# Tuning a minibinder against an HTH arsR-type domain-containing protein

The target is an HTH arsR-type domain-containing protein from Anaerolineaceae.

Target sequence: MPENDLKPVFDVNDLQTMKVLVSRLRLKVLRVLIDQPSTIREVARELNIPPNRLYYHFSLLEQCGAIRVVETRLIAGILENRYRAVARKYQVKPDLLEEELGENTPVAKQSSLPSVEQEKSL

Starting binder sequence: NEFDEEFEKYEKELEGFDDASIDLVKQLIKRFRKIFKRRLKKEDKKDKKAAEKSYAKAFKRFIKFIKRLLDDDEQ

Modelled complex:
């Protein structure tokens, strides 16, 4: 039943989204939200970590479109969001790294890293 | 074959992880390898050894970058 709410695939097609998703903690959060809609507190309980460690990570996942709010409830005077993953699988588009690495150029001759964070180190 | 040696070394590191959340990282590494192998085929024969060495170096940098991303969320 929860499976019918999800797209089959979310395509990771930019480096910013890739950087958000290449994270052990954020991938664990995403796994929980693929399995079922959950609040931040529910995910924190599932992962056995304090909820205050997750608010920023949820904001990153939502900003890149990997998760969405599916319900908001008023509980004891406080609004609480319930989130869900947008897809069952998250996969890298074939052309993502190709565009970063340039066509027909050896990687060592160009910026060979996903570049947003690394431009300063050159 | 220096590039293939580095790729196999890192793949063995990843096999110690049985967390399904690592699947995206494996996809990225396989894609990187595909790009390099295609580009190596286009290199002139006299340049292939130097190119392999350069690609192995670039792969090491890419792996260090991925590891930094994965390590940043332990805090």
């Amino acid at each position: 039943m929860p499976e019918n709410d999800l797209k089959p695939v979310f395509d990771v097609n930019d480096l910013q989204t890739m950087k958000v998703l290449v994270s052990r903690l954020r991938l664990k959060v995403l796994r929980v939200l693929i399995d079922q809609p959950s609040t931040i507190r529910e995910v924190a309980r599932e992962l056995n970590i304090p909820p205050n460690r997750l608010y920023y990570h949820f904001s990153l996942l939502e900003q890149c479109g990997a998760i969405r709010v599916v319900e908001t409830r008023l509980i004891a005077g406080i609004l609480e969001n319930r989130y869900r993953a947008v897809a069952r699988k998250y996969q890298v588009k074939p052309d993502l790294l190709e565009e970063e690495l340039g066509e027909n150029t050896p990687v060592a001759k160009q910026s060979s890293l996903p570049s947003v964070e690394q431009e300063k180190s050159l | 074959n220096e590039f293939d040696e580095e790729f196999e070394k890192y793949e063995k590191e990843l096999e110690g992880f049985d967390d399904a959340s690592i699947d995206l990282v494996k996809q990225l590494i396989k894609r990187f390898r595909k790009i390099f192998k295609r580009r190596l085929k286009k290199e002139d024969k006299k340049d292939k050894k130097a190119a392999e060495k350069s690609y192995a170096k670039a792969f090491k940098r890419f792996i260090k970058f991925i590891k930094r991303l994965l390590d940043d969320d332990e805090q």

All structures and effects described here come from computation, and none has been measured in an experiment.

## Leu69 to Met and Asp71 to Asn

In the starting binder, Leu69 rests against target Lys19 and Val22, while Asp71 forms a salt bridge with target Arg24. Changing them to Met and Asn likely disfavors complex formation.

The mutant cannot be placed reliably on the target. Removing the negative charge beside target Arg24 is a plausible cause, though the methionine may contribute. The starting sequence remains the working design.

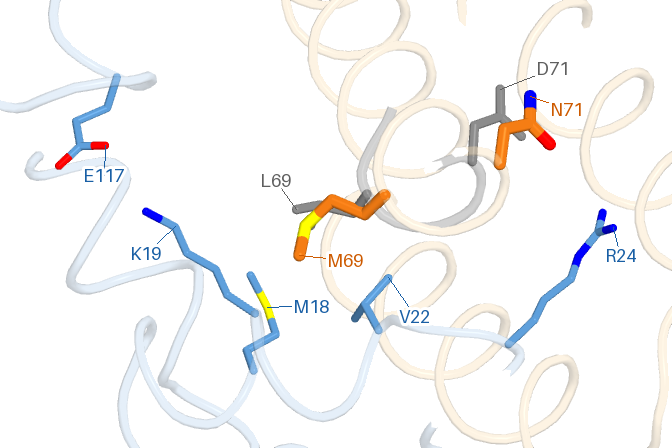
Leu69 to Met and Asp71 to Asn, with old side chains in gray, new ones in orange, and target residues including Lys19, Val22 and Arg24 in blue. These views use one predicted model apiece and draw its polar contacts as dashes; the text goes by what most predictions agree on, which may be fewer bonds.

## Phe32 to Leu and Ser54 to Ile

Binder Phe32 lies against target Leu97 and Leu101, and Ser54 only grazes target Ala108. For this mutant, the interface is predicted to bind about as well as before.

Leu32 keeps only target Leu97, while Ile54 reaches target Pro106 and Val107. Elsewhere, binder Gln27 loses its hydrogen bond to target Tyr90. Gains and losses may cancel, and neither substitution is kept.

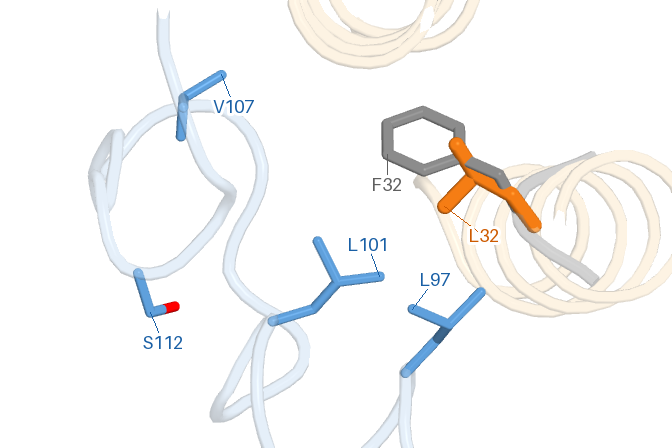
Phe32 to Leu, with target Leu97, Leu101 and Val107.

## Leu28 to Ile and Arg61 to Lys

Binder Leu28 sits among target Met18, Val92 and Leu97, and Arg61 leans on target Leu113. After these substitutions, predicted affinity roughly holds.

Ile28 retains target Met18 and Val92, whereas Lys61 finds no lasting partner. The hydrophobic patch appears to accept a differently branched side chain of the same size. The working design is unchanged.

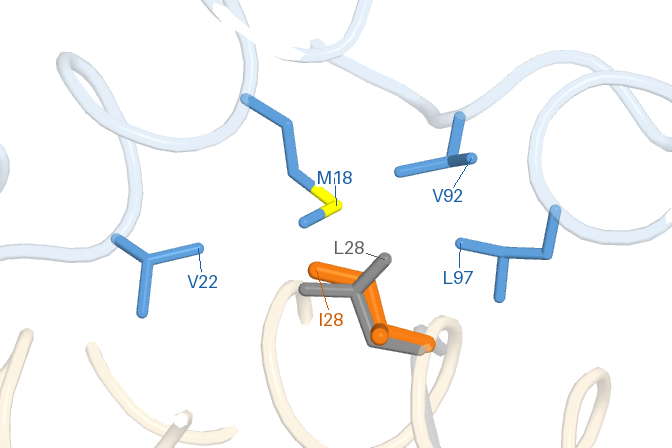
Leu28 to Ile, with target Met18, Val92 and Leu97.

## Phe62 to Lys and Leu70 to Ile

On the binder's third helix, Phe62 touches target Pro114, and Leu70 covers target Val22, Ser23 and Arg24. Introducing Lys and Ile likely works against complex formation, so both are dropped.

No trustworthy binding arrangement emerges. A charge replacing an aromatic ring could be costly, as could altered branching against the target loop, but the effects cannot be separated.

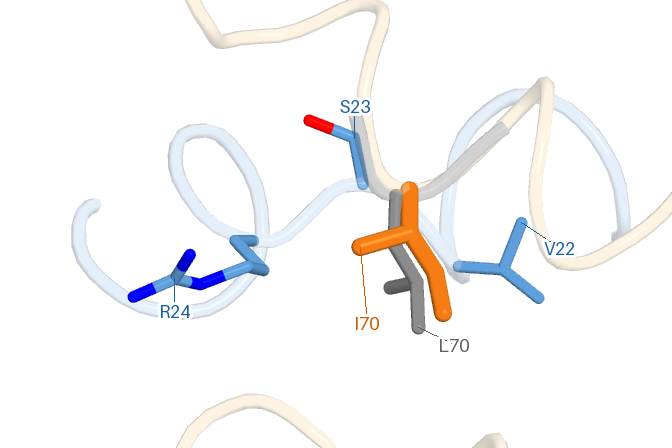
Leu70 to Ile, with target Val22, Ser23 and Arg24.

## Gln27 to Lys and Ala58 to Lys

Binder Gln27 hydrogen-bonds to the backbone of target Tyr90 and Val92, and Ala58 touches target Val107. The double lysine mutant is predicted to bind worse and is set aside.

Its position on the target is uncertain. A glutamine amide can both donate and accept hydrogen bonds along a strand, whereas lysine only donates, which may explain part of the loss.

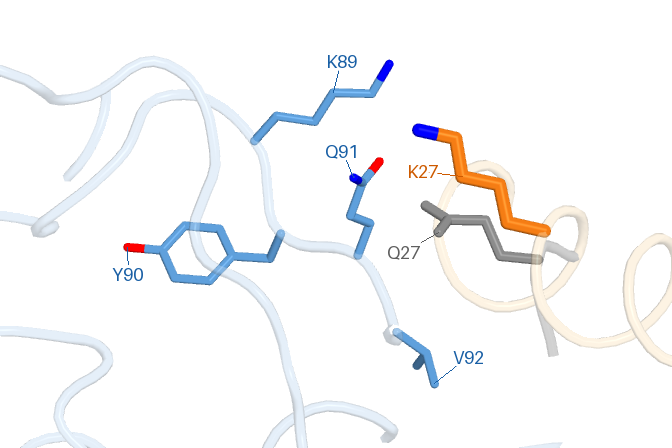
Gln27 to Lys, with target Tyr90, Gln91 and Val92.

## Ser21 to Tyr and Gln75 to Tyr

Binder Ser21 contacts target Leu27, and the backbone of the terminal Gln75 hydrogen-bonds to target Arg53. With tyrosine at both positions, computed affinity decreases.

The modelled complex is too uncertain to reveal new contacts. One possibility is that a large ring does not fit where the small serine sits. Neither tyrosine is carried forward.

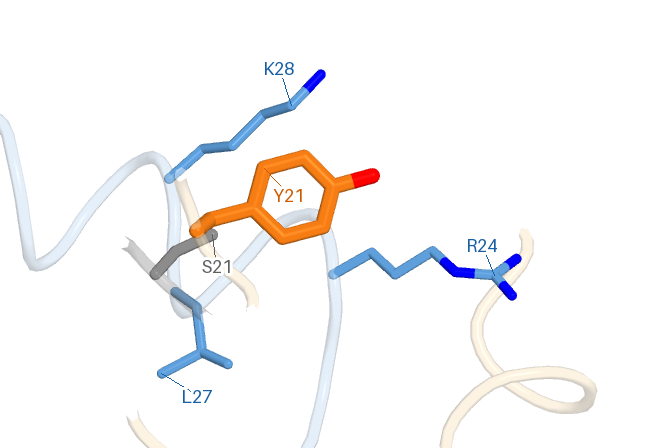
Ser21 to Tyr, with target Arg24, Leu27 and Lys28.

## Leu28 to Glu, Ile66 to Glu and Glu74 to Gln

Binder Leu28 meets target Met18, Val92 and Leu97, Ile66 touches target Val22, and Glu74 pairs with target Arg24. Together, the substitutions likely disfavor complex formation strongly.

The mutant has no dependable placement and is discarded. Burying carboxylates against hydrophobic surfaces probably carries a heavy desolvation cost, and glutamine cannot preserve a salt bridge.

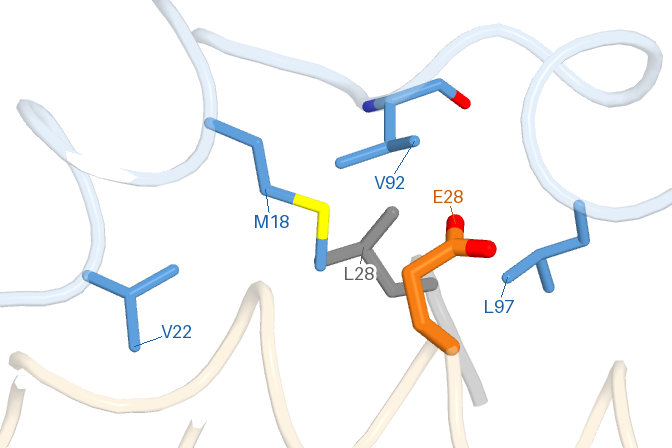
Leu28 to Glu, with target Met18, Val22, Val92 and Leu97.

## Phe17 to Tyr, Leu24 to Phe and Arg31 to Val

Binder Phe17 rests on target Arg24. Binder Leu24 touches target Leu21, Gln91 and Val92, and binder Arg31 lies over target Pro94 and Leu97. For this mutant, the interface is predicted to bind better, and it becomes the working design.

Tyr17 adds a hydrogen bond to target Arg24. Phe24 spreads across target Val12, Met18, Leu21, Val22, Leu27, Tyr90 and Gln91, while Val31 meets target Val92, Pro94 and Leu97. Fuller coverage of this largely nonpolar surface probably helps, although no single substitution can be credited.

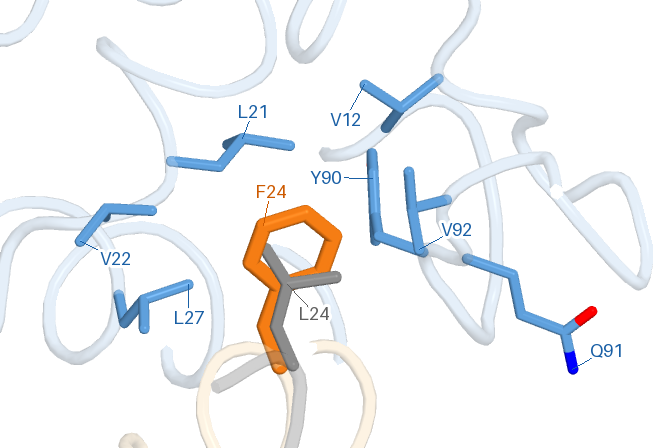
Leu24 to Phe, with target Val12, Leu21, Val22, Leu27 and Tyr90.

## Ser21 to Val and Leu28 to Ile

Binder Ser21 now touches target Leu27 and Lys28, and Leu28 contacts target Met18 and Val92. As a result of these substitutions, predicted affinity increases, and both join the working design.

Val21 lies against target Arg24 and Leu27, and Ile28 keeps the leucine's partners. Binder Asp18 and Ala20 gain contact with target Lys28 and Leu27, respectively, though binder Phe24 loses some reach. Since Ile28 appears earlier in a neutral pair, the compact, nonpolar valine may matter more, but the backgrounds differ.

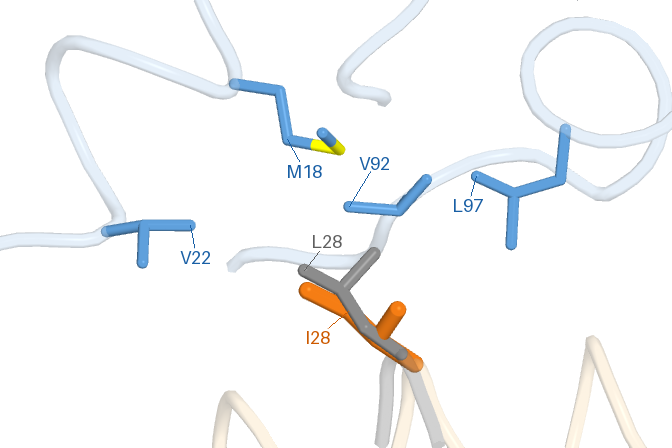
Leu28 to Ile, with target Met18, Val22 and Val92.

## Ser54 to Ile and Ala58 to Thr

In the working design, Ser54 touches target Pro106 and hydrogen-bonds to its backbone, while Ala58 has no consistent partner. The pair likely leaves complex formation about the same and is not adopted.

Ile54 stays against target Pro106 without the hydrogen bond, and Thr58 merely brushes target Leu101. Nonpolar contact may make up for the lost polar one.

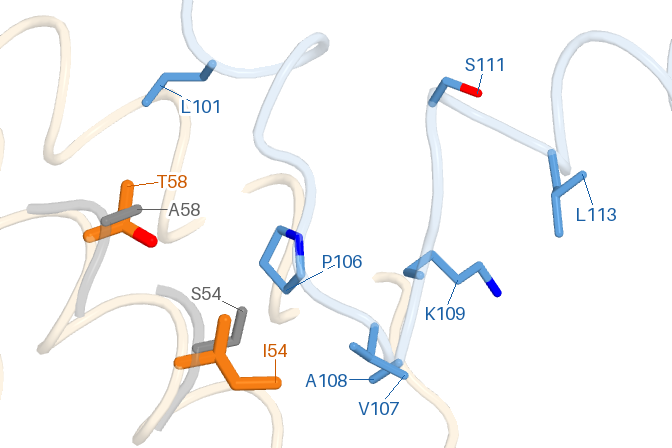
Ser54 to Ile and Ala58 to Thr, with target Leu101, Pro106 and Val107.

## Val21 to Ala and Glu43 to Leu

Binder Val21 contacts target Arg24 and Leu27, whereas Glu43, in a binder loop, makes no persistent contact. This mutant is expected to bind worse, so the working design stands.

Ala21 reaches only target Arg24, binder Ala20 also loses target Leu27, and Leu43 finds no partner. Thinner packing around position 21 is a reasonable explanation, though binder Ser54 also loses its hydrogen bond.

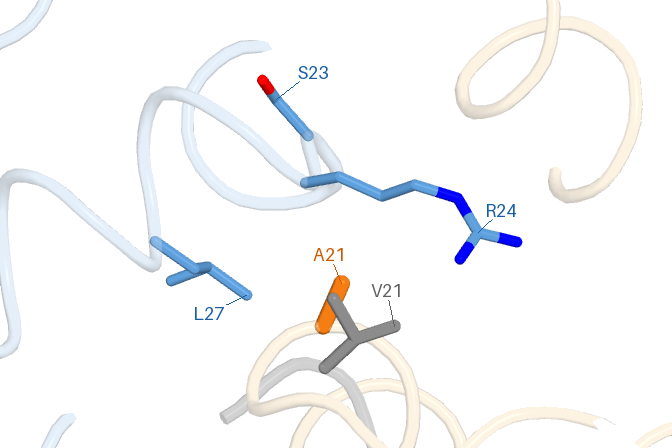
Val21 to Ala, with target Ser23, Arg24 and Leu27.

## Ala50 to Tyr and Ser54 to Met

Binder Ala50 just skims target Val107, and Ser54 bonds to the backbone of target Pro106. With Tyr and Met in their places, modelled affinity is essentially unchanged.

Tyr50 settles against target Val107, but Met54 only grazes target Lys109, and binder Glu74 loses its salt bridge to target Arg24. The added packing may simply offset the losses. Neither substitution is retained.

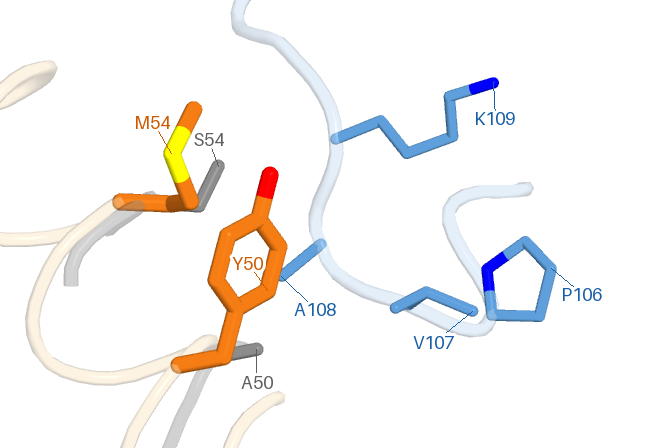
Ala50 to Tyr and Ser54 to Met, with target Pro106, Val107 and Lys109.

## Gln27 to Asn, Tyr55 to Leu and Leu70 to Ala

Binder Gln27 touches target Gln91 and bonds to the backbone of target Val92. Tyr55 rests on target Pro106, and Leu70 covers target Val22 through Arg24. Shrinking all three likely disfavors complex formation by a wide margin, and the mutant is rejected.

Asn27 and Leu55 keep those partners, but Ala70 scarcely reaches its own. Binder Glu74 loses its salt bridge, and Asp18 leaves target Lys28. The missing bulk at position 70 is the leading suspect, though it is not tested alone.

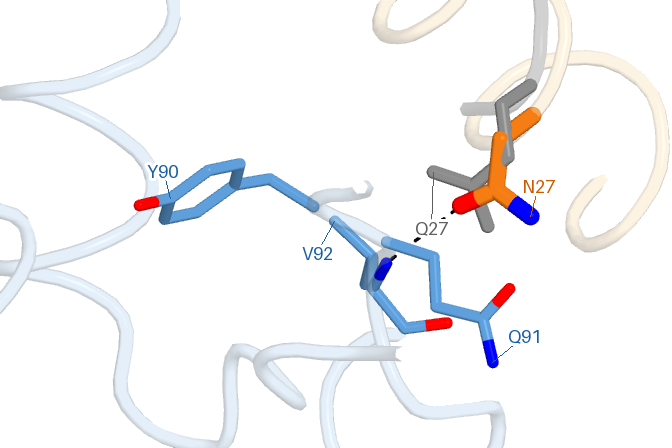
Gln27 to Asn, with target Tyr90, Gln91 and Val92.

## Lys26 to Gly and Gln75 to Asn

Neither Lys26, in the binder's second helix, nor its terminal Gln75 holds a stable target contact in the working design. For this mutant, the interface is predicted to bind better, and both substitutions are kept.

The new residues also lack lasting partners. Binder Phe24 regains target Val12, while Val21 loses target Leu27. These shifts do not explain the gain, and glycine usually destabilizes helices, so the result is hard to generalize.

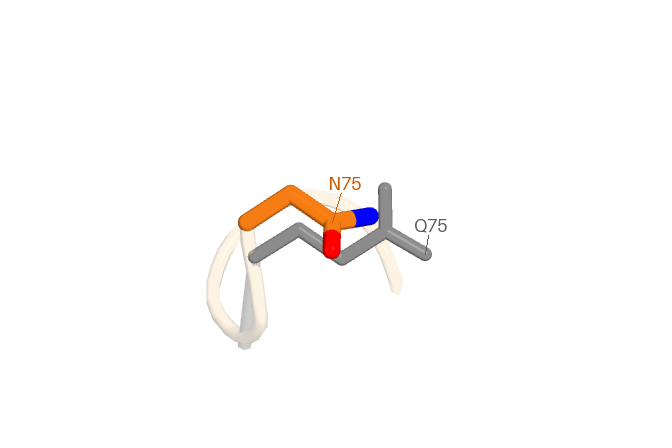
Gln75 to Asn, with no target residue near enough to be drawn.

## Tyr17 to Arg, Ile28 to Val and Glu43 to Asp

Binder Tyr17 lies against target Arg24, Ile28 contacts target Met18 and Val92, and binder Glu43 has no regular partner. With these substitutions, predicted affinity falls sharply, and none is kept.

Arg17 puts a positive charge close to target Arg24, Val28 no longer reaches target Val92, and Asp43 stays unengaged. Binder Val31 and Ile35 both lose target Leu97. Charge repulsion and looser hydrophobic packing may both contribute.

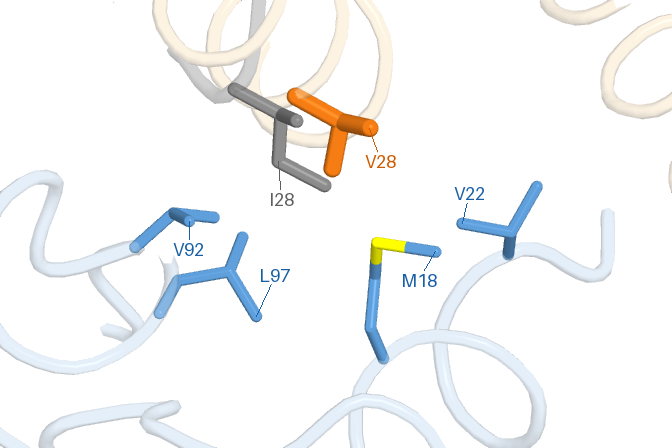
Ile28 to Val, with target Met18, Val92 and Leu97.

## Val31 to Leu and Ser54 to Tyr

Binder Val31 touches target Pro94 and Leu97, while Ser54 of the working design now lacks a consistent contact. Substituting Leu and Tyr likely favors complex formation, and both are adopted.

Leu31 adds target Val92 to the valine's partners, and Tyr54 lies on target Pro106. Binder Gln27 regains its bond to the backbone of target Tyr90, and Phe62 meets target Met18. Leucine's longer reach and the favorable pairing of an aromatic ring with proline could each help.

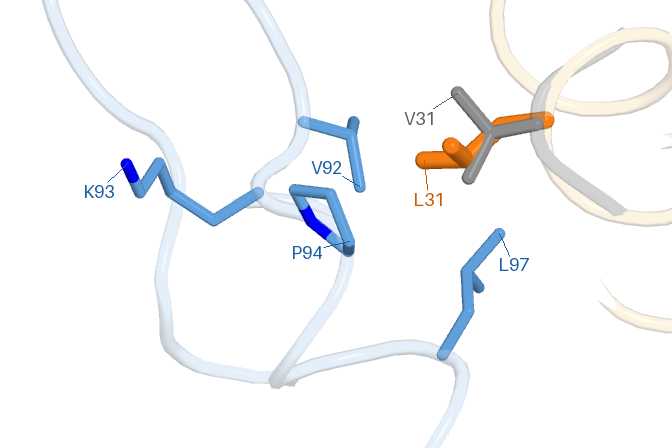
Val31 to Leu, with target Val92, Pro94 and Leu97.

## The resulting design

The best design overall carries Phe17 to Tyr, Ser21 to Val, Leu24 to Phe, Lys26 to Gly, Leu28 to Ile, Arg31 to Leu, Ser54 to Tyr and Gln75 to Asn. It is predicted to bind far better than the starting binder, and its interface is modelled with confidence.

Final binder sequence: NEFDEEFEKYEKELEGYDDAVIDFVGQIIKLFRKIFKRRLKKEDKKDKKAAEKYYAKAFKRFIKFIKRLLDDDEN

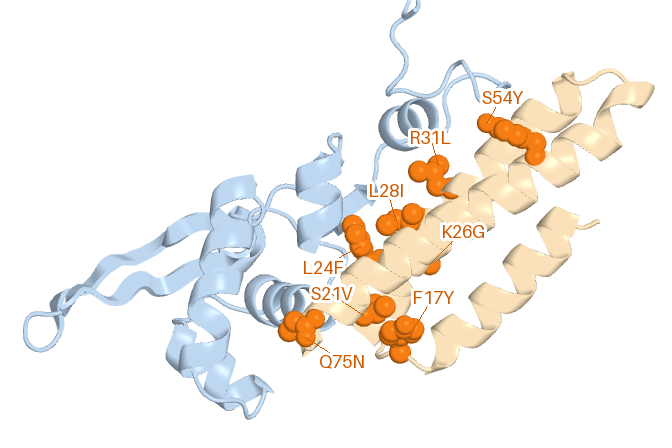
The whole final complex, with the target in pale blue, the binder in pale orange, and side chains that differ from the start as orange spheres.

## What this target wants from a binder

The predictions favor a well-filled hydrophobic face on the binder's second helix. Phe24 spans target Leu21, Val22, Leu27, Tyr90 and Val92. Binder Ile28, Leu31, Phe32 and Ile35 continue that face across target Met18, Val92, Pro94, Leu97 and Leu101. Valine suits binder position 21, and the amide of Gln27 matches the backbone of the target strand. On the third helix, Phe62, Phe65, Ile66, Leu69 and Leu70 cover the target from Leu15 to Ser23. Binder position 54 appears permissive, with tyrosine resting on target Pro106.

Around this core, the models favor complementary charges. Target Arg24 is met by binder Asp71 and Glu74 and by the ring of Tyr17, while binder Asp73 hydrogen-bonds to target Ser23 and the adjacent backbone. Binder Arg38 and Arg39 pair with target Glu98, and binder Asp23 with target Arg31.

Because the substitutions come in groups, the cautions are inferences. The predictions argue against charges at binder positions 28, 62 and 66, lysine at 27, tyrosine or alanine at 21, and smaller side chains at 28 or 70. Near target Arg24, they favor keeping the binder's acidic residues and avoiding added positive charge.